# Minibinder design against an Lrp family regulator

A phenylalanine near the C-terminus marks this site on a DNA-binding Lrp family transcriptional regulator from Paracoccaceae. It lies on a strand that paired with the starting design, an 84-residue minibinder. All complexes described here were modeled, and every binding outcome is a prediction drawn from those models rather than a measurement.

Target sequence: MNCVFIQLRCRPGRTYEVADAIYDREFASELYSTSGEYDLMLKVYIPEDEDIGRYINERILDIPHVDRSLTTLTFRAF

Starting binder sequence: SSAEEEALEELVRLAEGDPDAENQLYATVDLDEMRNAPPDAELTLYAAGIHDGKLYLFTATVKAGDNVDEIAEKVRAAFREAIQ

The two are predicted to dock like this:
């Protein structure tokens, strides 16, 4: 499994709608409200035989009210 | 730039909040740019890792066509250079 973090900036007043859409899709292991430039942070485990970009886009791209996203890949250091 | 500052700030937050950060490297990626660019286009990732209790912020150069394993090895190599 590949672990990635996805941070989302939502349109003002729409963060709970975006969070509900993510929750209903059942792909994120963790979902947090955050402060700063982003409103939500997702922790997602992706099967190693999946294309990470496609996996994420298929699950997030059609969620309304997402203004920006930032994806962070994780790797073992050694 | 504000994009660079944003990526670095989020890497610091992720690494400082992760109890396993000593075993992990973190690299931001623009997934749309990777998908839409020619496979041989070079892209810069902002990255973080911890060595001897110190947080290192660094960059790695990858190709848009690299798979996850190729990205991981390039980020590891850049980390080894950063901690020298």
């Amino acid at each position: 499994m590949n672990c990635v973090f996805i941070q989302l900036r939502c349109r003002p007043g729409r963060t709970y709608e975006v969070a509900d859409a993510i929750y209903d899709r059942e792909f994120a292991s963790e979902l947090y409200s955050t402060s700063g430039e982003y409103d939500l942070m997702l922790k997602v485990y992706i099967p190693e035989d999946e294309d990470i970009g496609r996996y994420i886009n298929e699950r997030i791209l059609d969620i309304p009210h997402v203004d920006r996203s930032l994806t962070t890949l994780t790797f073992r250091a050694f | 730039s504000s994009a660079e500052e944003e990526a670095l700030e989020e890497l610091v937050r992720l690494a400082e909040g992760d109890p396993d950060a000593e075993n992990q490297l973190y690299a931001t990626v623009d997934l749309d740019e990777m998908r839409n660019a020619p496979p041989d286009a070079e892209l810069t990732l902002y990255a973080a890792g911890i060595h001897d209790g110190k947080l290192y912020l660094f960059t790695a150069t990858v190709k848009a066509g690299d798979n996850v394993d190729e990205i991981a090895e390039k980020v590891r190599a850049a980390f080894r250079e950063a901690i020298q």

Initially, the binder's first strand made backbone hydrogen bonds with target T71, L73, F75 and, through the preceding loop, A77. Its first helix lay across target F5, Q7 and Y38, and its third helix covered target F75. Each design was made from, and compared with, the baseline, meaning the best design up to that point.

## 1. L14I

L14I was predicted to improve binding and became the baseline. Leucine in the binder's first helix had rested against target F5 and T72. Isoleucine kept both and also reached target M41, as did neighboring binder R13. The differently branched side chain probably fitted this largely hydrophobic patch more closely.

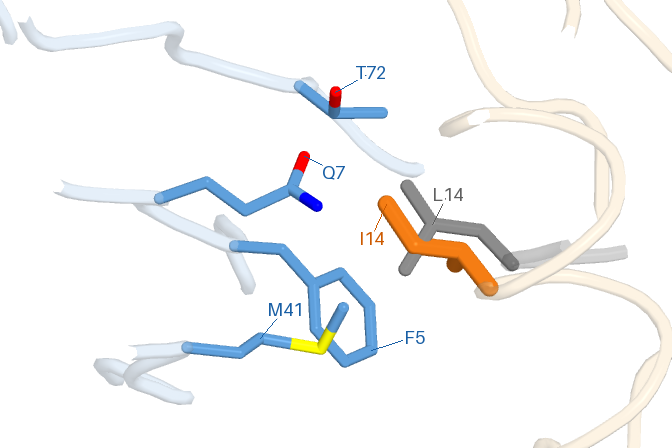
L14I with target F5, Q7, M41 and T72, showing the old side chain in gray, the new one in orange and target residues in blue. Here and below, any dashes link polar atoms that lie close in one sampled model; the text follows the consensus of the predictions, so the two can differ.

## 2. N23D and R35E

Together, N23D and R35E made no appreciable difference in silico, and the baseline stood. Binder loop residue 23 bonded to target A77 through its backbone, which aspartate did just as asparagine had. Residue 35, in the second helix, only grazed target N57 with either charge.

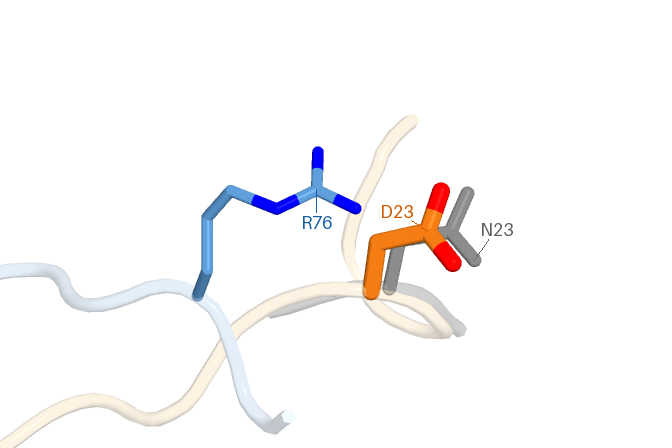
N23D beside target R76.

## 3. A27V and V68R

The design with A27V and V68R outperformed the baseline in silico and replaced it. On the binder's first strand, valine kept alanine's backbone bond to target L73 and added nonpolar contact with L73 and F75. In the third helix, residue 68 traded contact with target I52 for contact with N2 and a hydrogen bond to the T74 backbone. Either substitution could have supplied the gain.

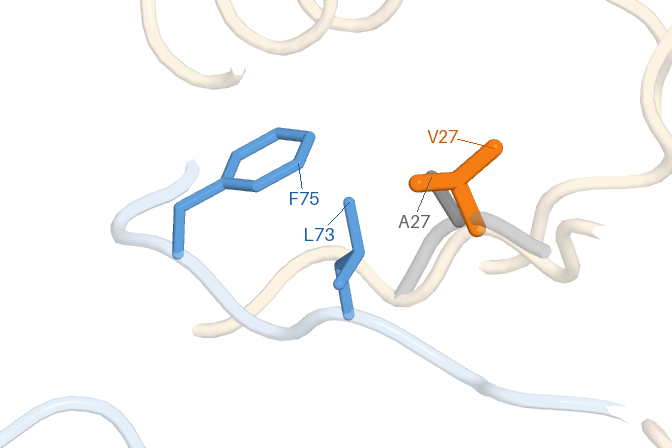
A27V with target L73 and F75.

## 4. D30E, R76L and R80E

Combining D30E, R76L and R80E was predicted to impair binding, and none was kept. The longer glutamate at binder loop position 30 formed a salt bridge with target R68. In the third helix, however, leucine lost binder R76's contacts with target F75 and A77 and its hydrogen bond to the backbone of target R76. Residue 80 lost a faint contact with target F78. These losses may have outweighed the new bridge.

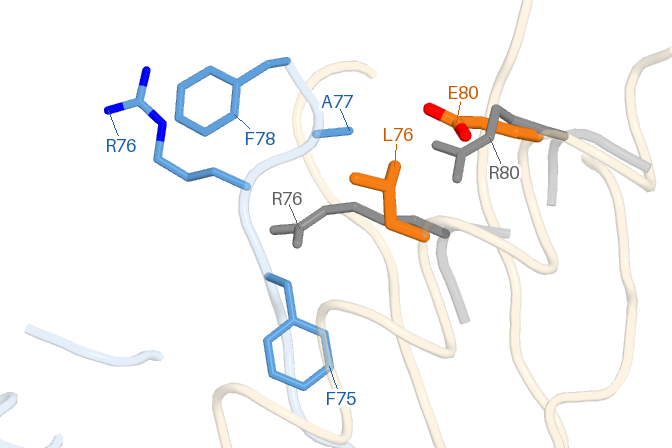
R76L and R80E with target F75, R76, A77 and F78.

## 5. T28A

T28A left predicted binding essentially unchanged and was not adopted at this stage. On the binder strand, alanine still touched target L70 but could not make threonine's hydrogen bond to target T72. That bond appeared dispensable, although the first helix also rearranged its contacts and may have compensated.

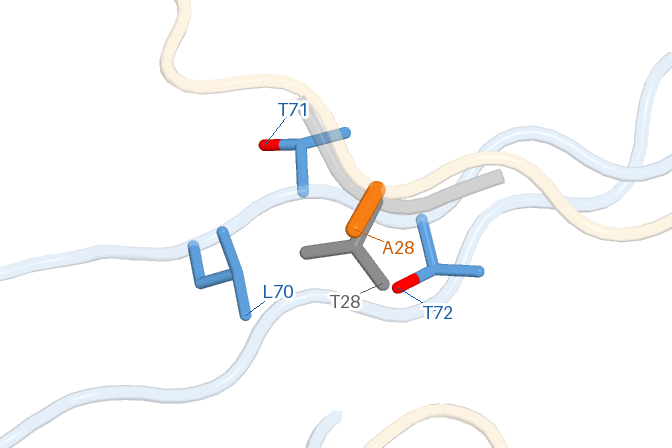
T28A with target L70, T71 and T72.

## 6. Q24N and A72Y

With Q24N and A72Y, the design underperformed in silico and was set aside. Binder strand residue 24, previously marginal, now touched target T74 and hydrogen-bonded to target R76. Tyrosine in the third helix kept alanine's contact with target F75 and also bonded to the backbone of target R76. These added contacts did not explain the decline.

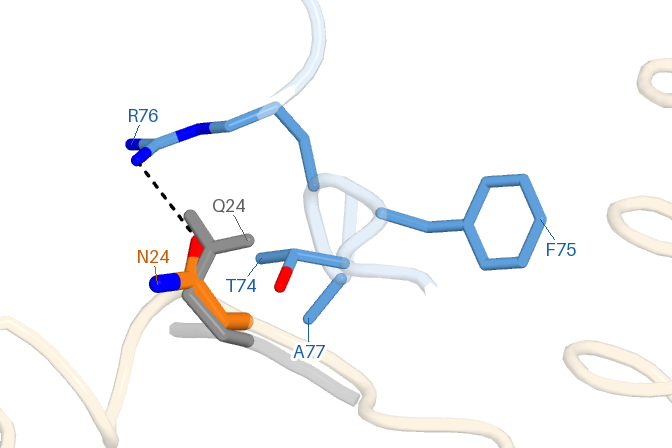
Q24N with target T74, F75, R76 and A77.

## 7. D18T and L25Q

Predicted binding weakened with D18T and L25Q, so both were dropped. Binder loop residue 18 went from skimming target K43 to hydrogen-bonding with it and touching target E30 and Y32. On the strand, glutamine preserved the backbone bond to target F75 but lost leucine's packing against F75 and A77, and binder R76 lost its contacts too. A polar amide plausibly suited this nonpolar spot poorly.

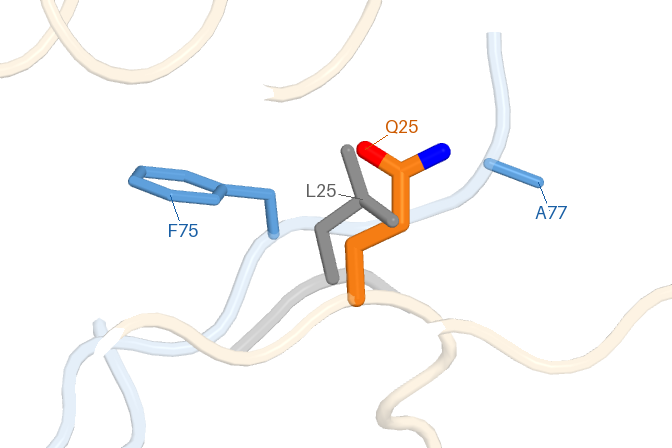
L25Q with target F75 and A77.

## 8. A72G

In silico, A72G performed about as well as the baseline, which stayed in place. Removing the methyl group left this position in the binder's third helix only brushing target F75. Alanine's contact with the ring apparently contributed little.

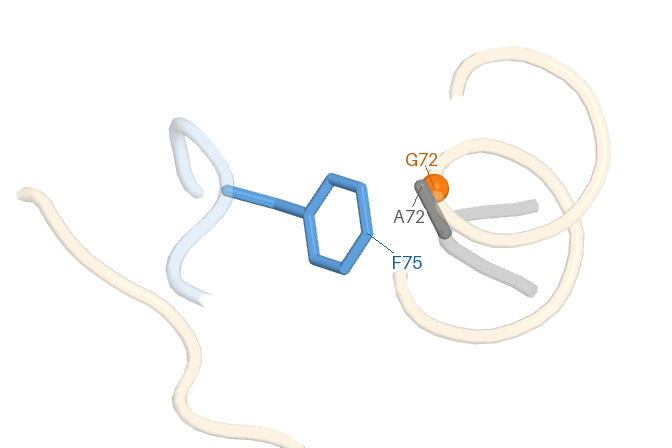
A72G beside target F75.

## 9. D18E, T28A and A72G

D18E, T28A and A72G together were predicted to improve binding, and all were carried into a new baseline. Where aspartate had hardly reached target K43, the longer glutamate in the binder loop formed a salt bridge with it and lay against target F5. As before, residue 28 gave up its bond to target T72, and residue 72 receded from target F75. Those two substitutions had each been neutral alone, which pointed to D18E, though a joint effect remained possible.

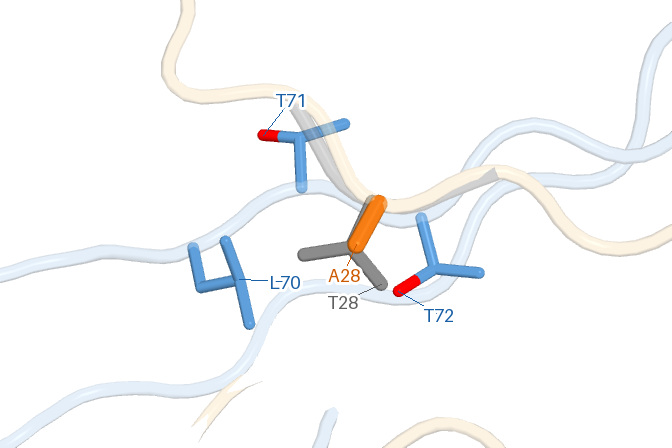
T28A, in the combined design, with target L70, T71 and T72.

## 10. E18V and V27A

The pair E18V and V27A underperformed the baseline in silico and was discarded. Valine in the binder loop could not form the salt bridge with target K43 and also lost contact with F5. Alanine on the strand kept the backbone bond to target L73 but no longer reached F75. Either loss could account for the result.

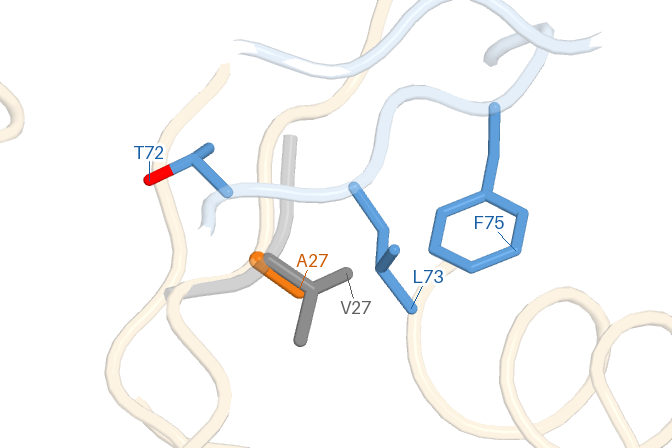
V27A with target T72, L73 and F75.

## 11. E10Y, Y26F and V27A

E10Y, Y26F and V27A were predicted to impair binding as a set, leaving the baseline intact. In the binder's first helix, glutamate had lain against target Q7, Y38 and L70. The bulkier tyrosine met T34 instead, while binder R13 lost its hold on target T34 and S35. On the strand, residue 26 kept target T74 but exchanged F5 for T72, and alanine 27 again fell short of F75. The cost may have been shared between helix and strand.

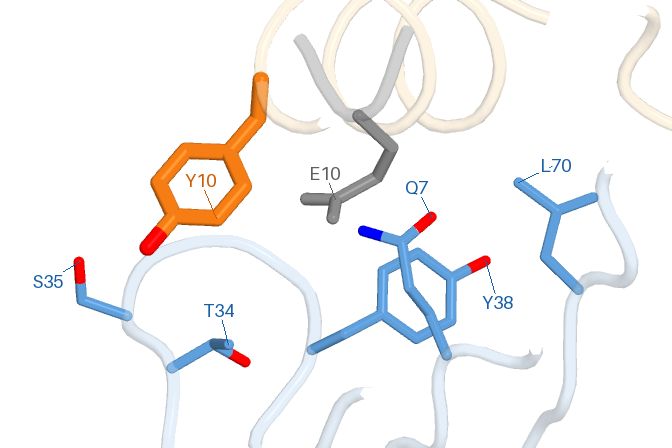
E10Y with target Q7, T34, S35, Y38 and L70.

## 12. R76K

R76K had no clear effect on predicted binding and was not retained. Arginine in the binder's third helix had bonded to the backbone of target R76 and touched A77 and F78, whereas lysine only skimmed that stretch. Those contacts therefore seemed optional, at least with a positive charge preserved, which cast doubt on their loss as the explanation for design 4.

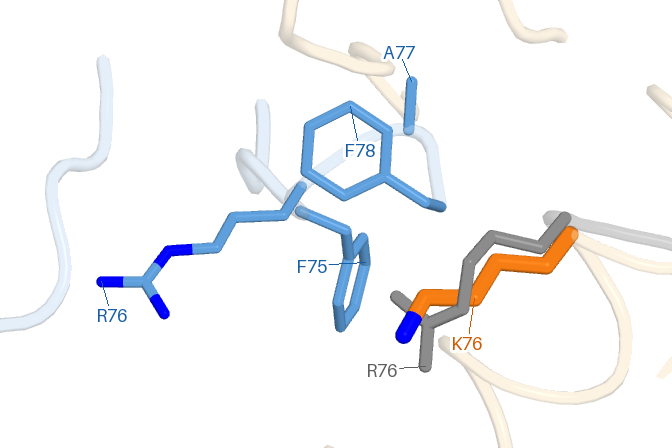
R76K with target F75, R76, A77 and F78.

## 13. E18R and L31F

A design carrying E18R and L31F underperformed in silico and went no further. Arginine in the binder loop paired with target E30, but it put a positive charge beside K43, formerly a salt-bridge partner. In the second helix, phenylalanine extended leucine's contact with target T71 to I52, G53 and L73. Charge repulsion was a plausible cause, although the larger ring was not tested separately.

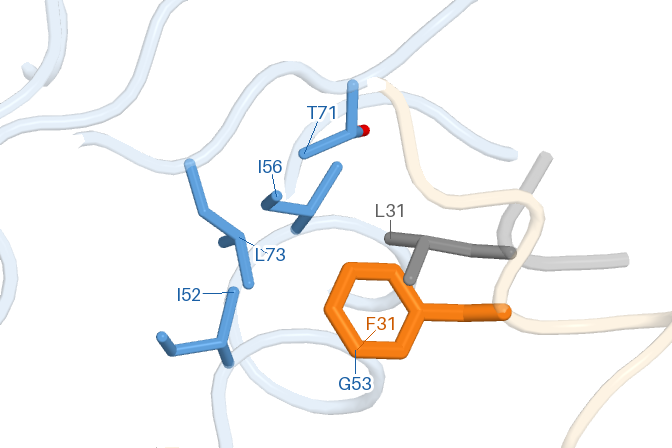
L31F with target I52, G53, I56, T71 and L73.

## 14. E10D, L25F and I71D

Binding was predicted to suffer with E10D, L25F and I71D, and the baseline held. The shorter aspartate in the binder's first helix lost glutamate's packing against target Q7, Y38 and L70. In the third helix, aspartate replaced an isoleucine that had leaned on target F75, and made no lasting contact. Phenylalanine on the strand spread from target A77 onto F75 and R76, but apparently could not offset these losses.

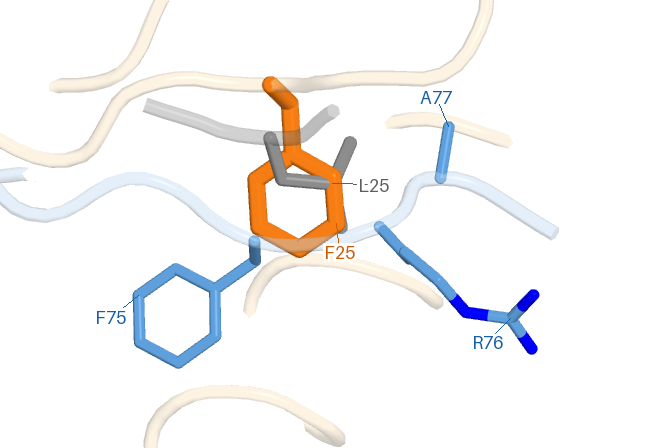
L25F with target F75, R76 and A77.

## 15. R13Q, L31Q and R68A

R13Q, L31Q and R68A jointly underperformed in silico and were rejected. In the binder's first helix, glutamine gave up arginine's packing against target T34 and M41 and its bond to the S35 backbone. Residue 31 still touched target T71. Alanine at binder position 68 lost target N2 and the T74 backbone bond, and scarcely reached I52 or F75. Both arginines had probably been useful for their reach and hydrogen bonding.

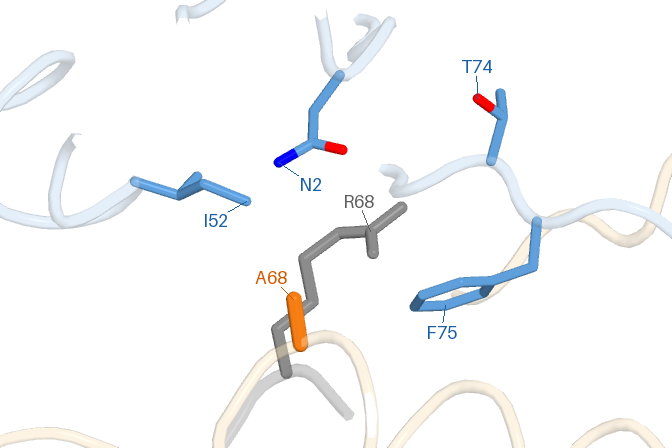
R68A with target N2, I52, T74 and F75.

## 16. E6K, Q24E and R68Y

The combination of E6K, Q24E and R68Y was predicted to impair binding severely and was not kept. Glutamate 6 in the binder's first helix had formed salt bridges with target R9 and R68. Lysine made no stable contact, and nearby binder E10 also came away from the target. Residue 24 remained marginal, while tyrosine 68 kept arginine's contacts and added target L73. Charge reversal beside the target arginines was thus the likeliest cause, though it was not isolated.

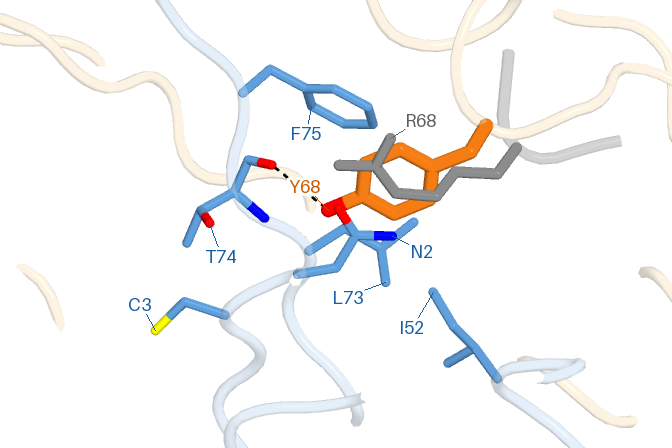
R68Y with target N2, C3, I52, L73, T74 and F75.

## 17. L11Q, Q24M and R35K

The baseline outperformed the L11Q, Q24M and R35K design in silico and was retained. In the binder's first helix, glutamine 11 engaged target F5, M41 and T72, where leucine had only grazed T72. Methionine on the strand settled against target T74, F75 and R76, and residue 35 lost its faint contact with N57. The local contacts offered no clear explanation, although binder E6 did lose its salt bridge to target R68.

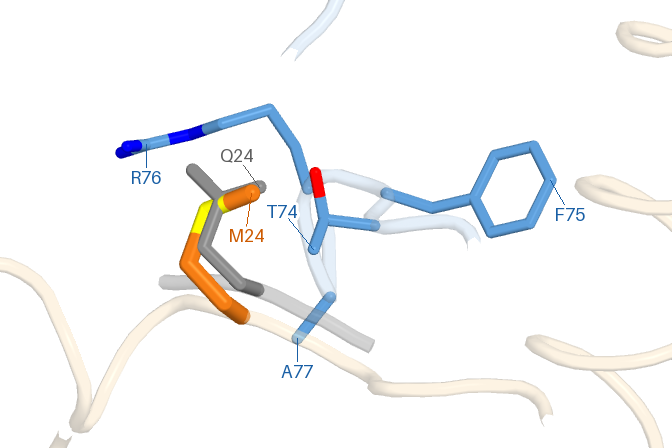
Q24M with target T74, F75, R76 and A77.

## 18. E18R, R68E and R76L

E18R, R68E and R76L were together predicted to impair binding, and none was adopted. Arginine in the binder loop bonded to target E30 and Y32 but again faced the like charge of K43. In the third helix, glutamate 68 kept only target I52, losing N2, F75 and the T74 backbone bond, and leucine 76 kept only A77. Any of these changes could have contributed.

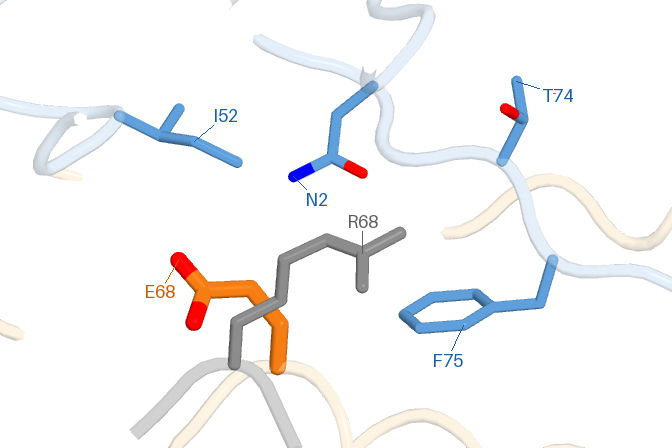
R68E with target N2, I52, T74 and F75.

## The resulting binder

Design 9 was the best overall, carrying L14I, D18E, A27V, T28A, V68R and A72G. It far outperformed the starting design in silico, and its interface was predicted with confidence.

Final binder sequence: SSAEEEALEELVRIAEGEPDAENQLYVAVDLDEMRNAPPDAELTLYAAGIHDGKLYLFTATVKAGDNRDEIGEKVRAAFREAIQ

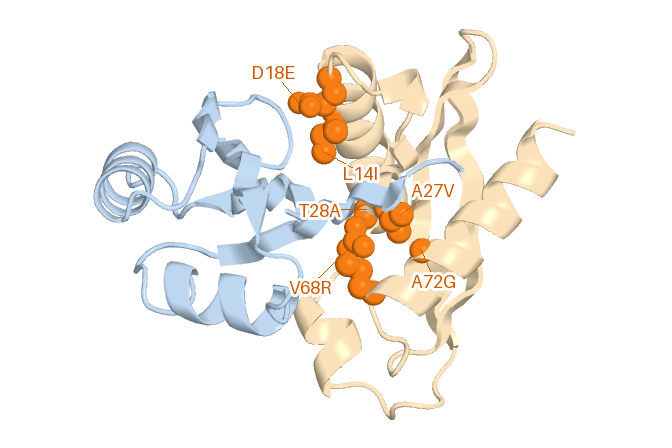
The final complex, with the target in pale blue, the binder in pale orange and side chains that differ from the start as orange spheres.

## What the predictions favor

The predictions favored a binder strand paired along target T71 to A77, with nonpolar side chains around target F75 and A77: binder L25, V27 and I71. Isoleucine at binder position 14 suited the patch of target F5, M41 and T72.

Around this core, the models preferred long charged side chains. Binder E6 faced target R9 and R68, binder E18 paired with target K43, and binder E10 reached target Q7 and Y38. Binder R13 and R68 bonded to the target backbone at S35 and T74, respectively. Most of these preferences were inferred from combined substitutions. Binder positions 23, 28, 35, 72 and 76 each tolerated a replacement.

The results argued against positive charge at binder positions 6 and 18, polar residues at 25 and 71, and shorter side chains at 10, 13, 27 and 68. Extra contacts alone did not ensure better predicted binding.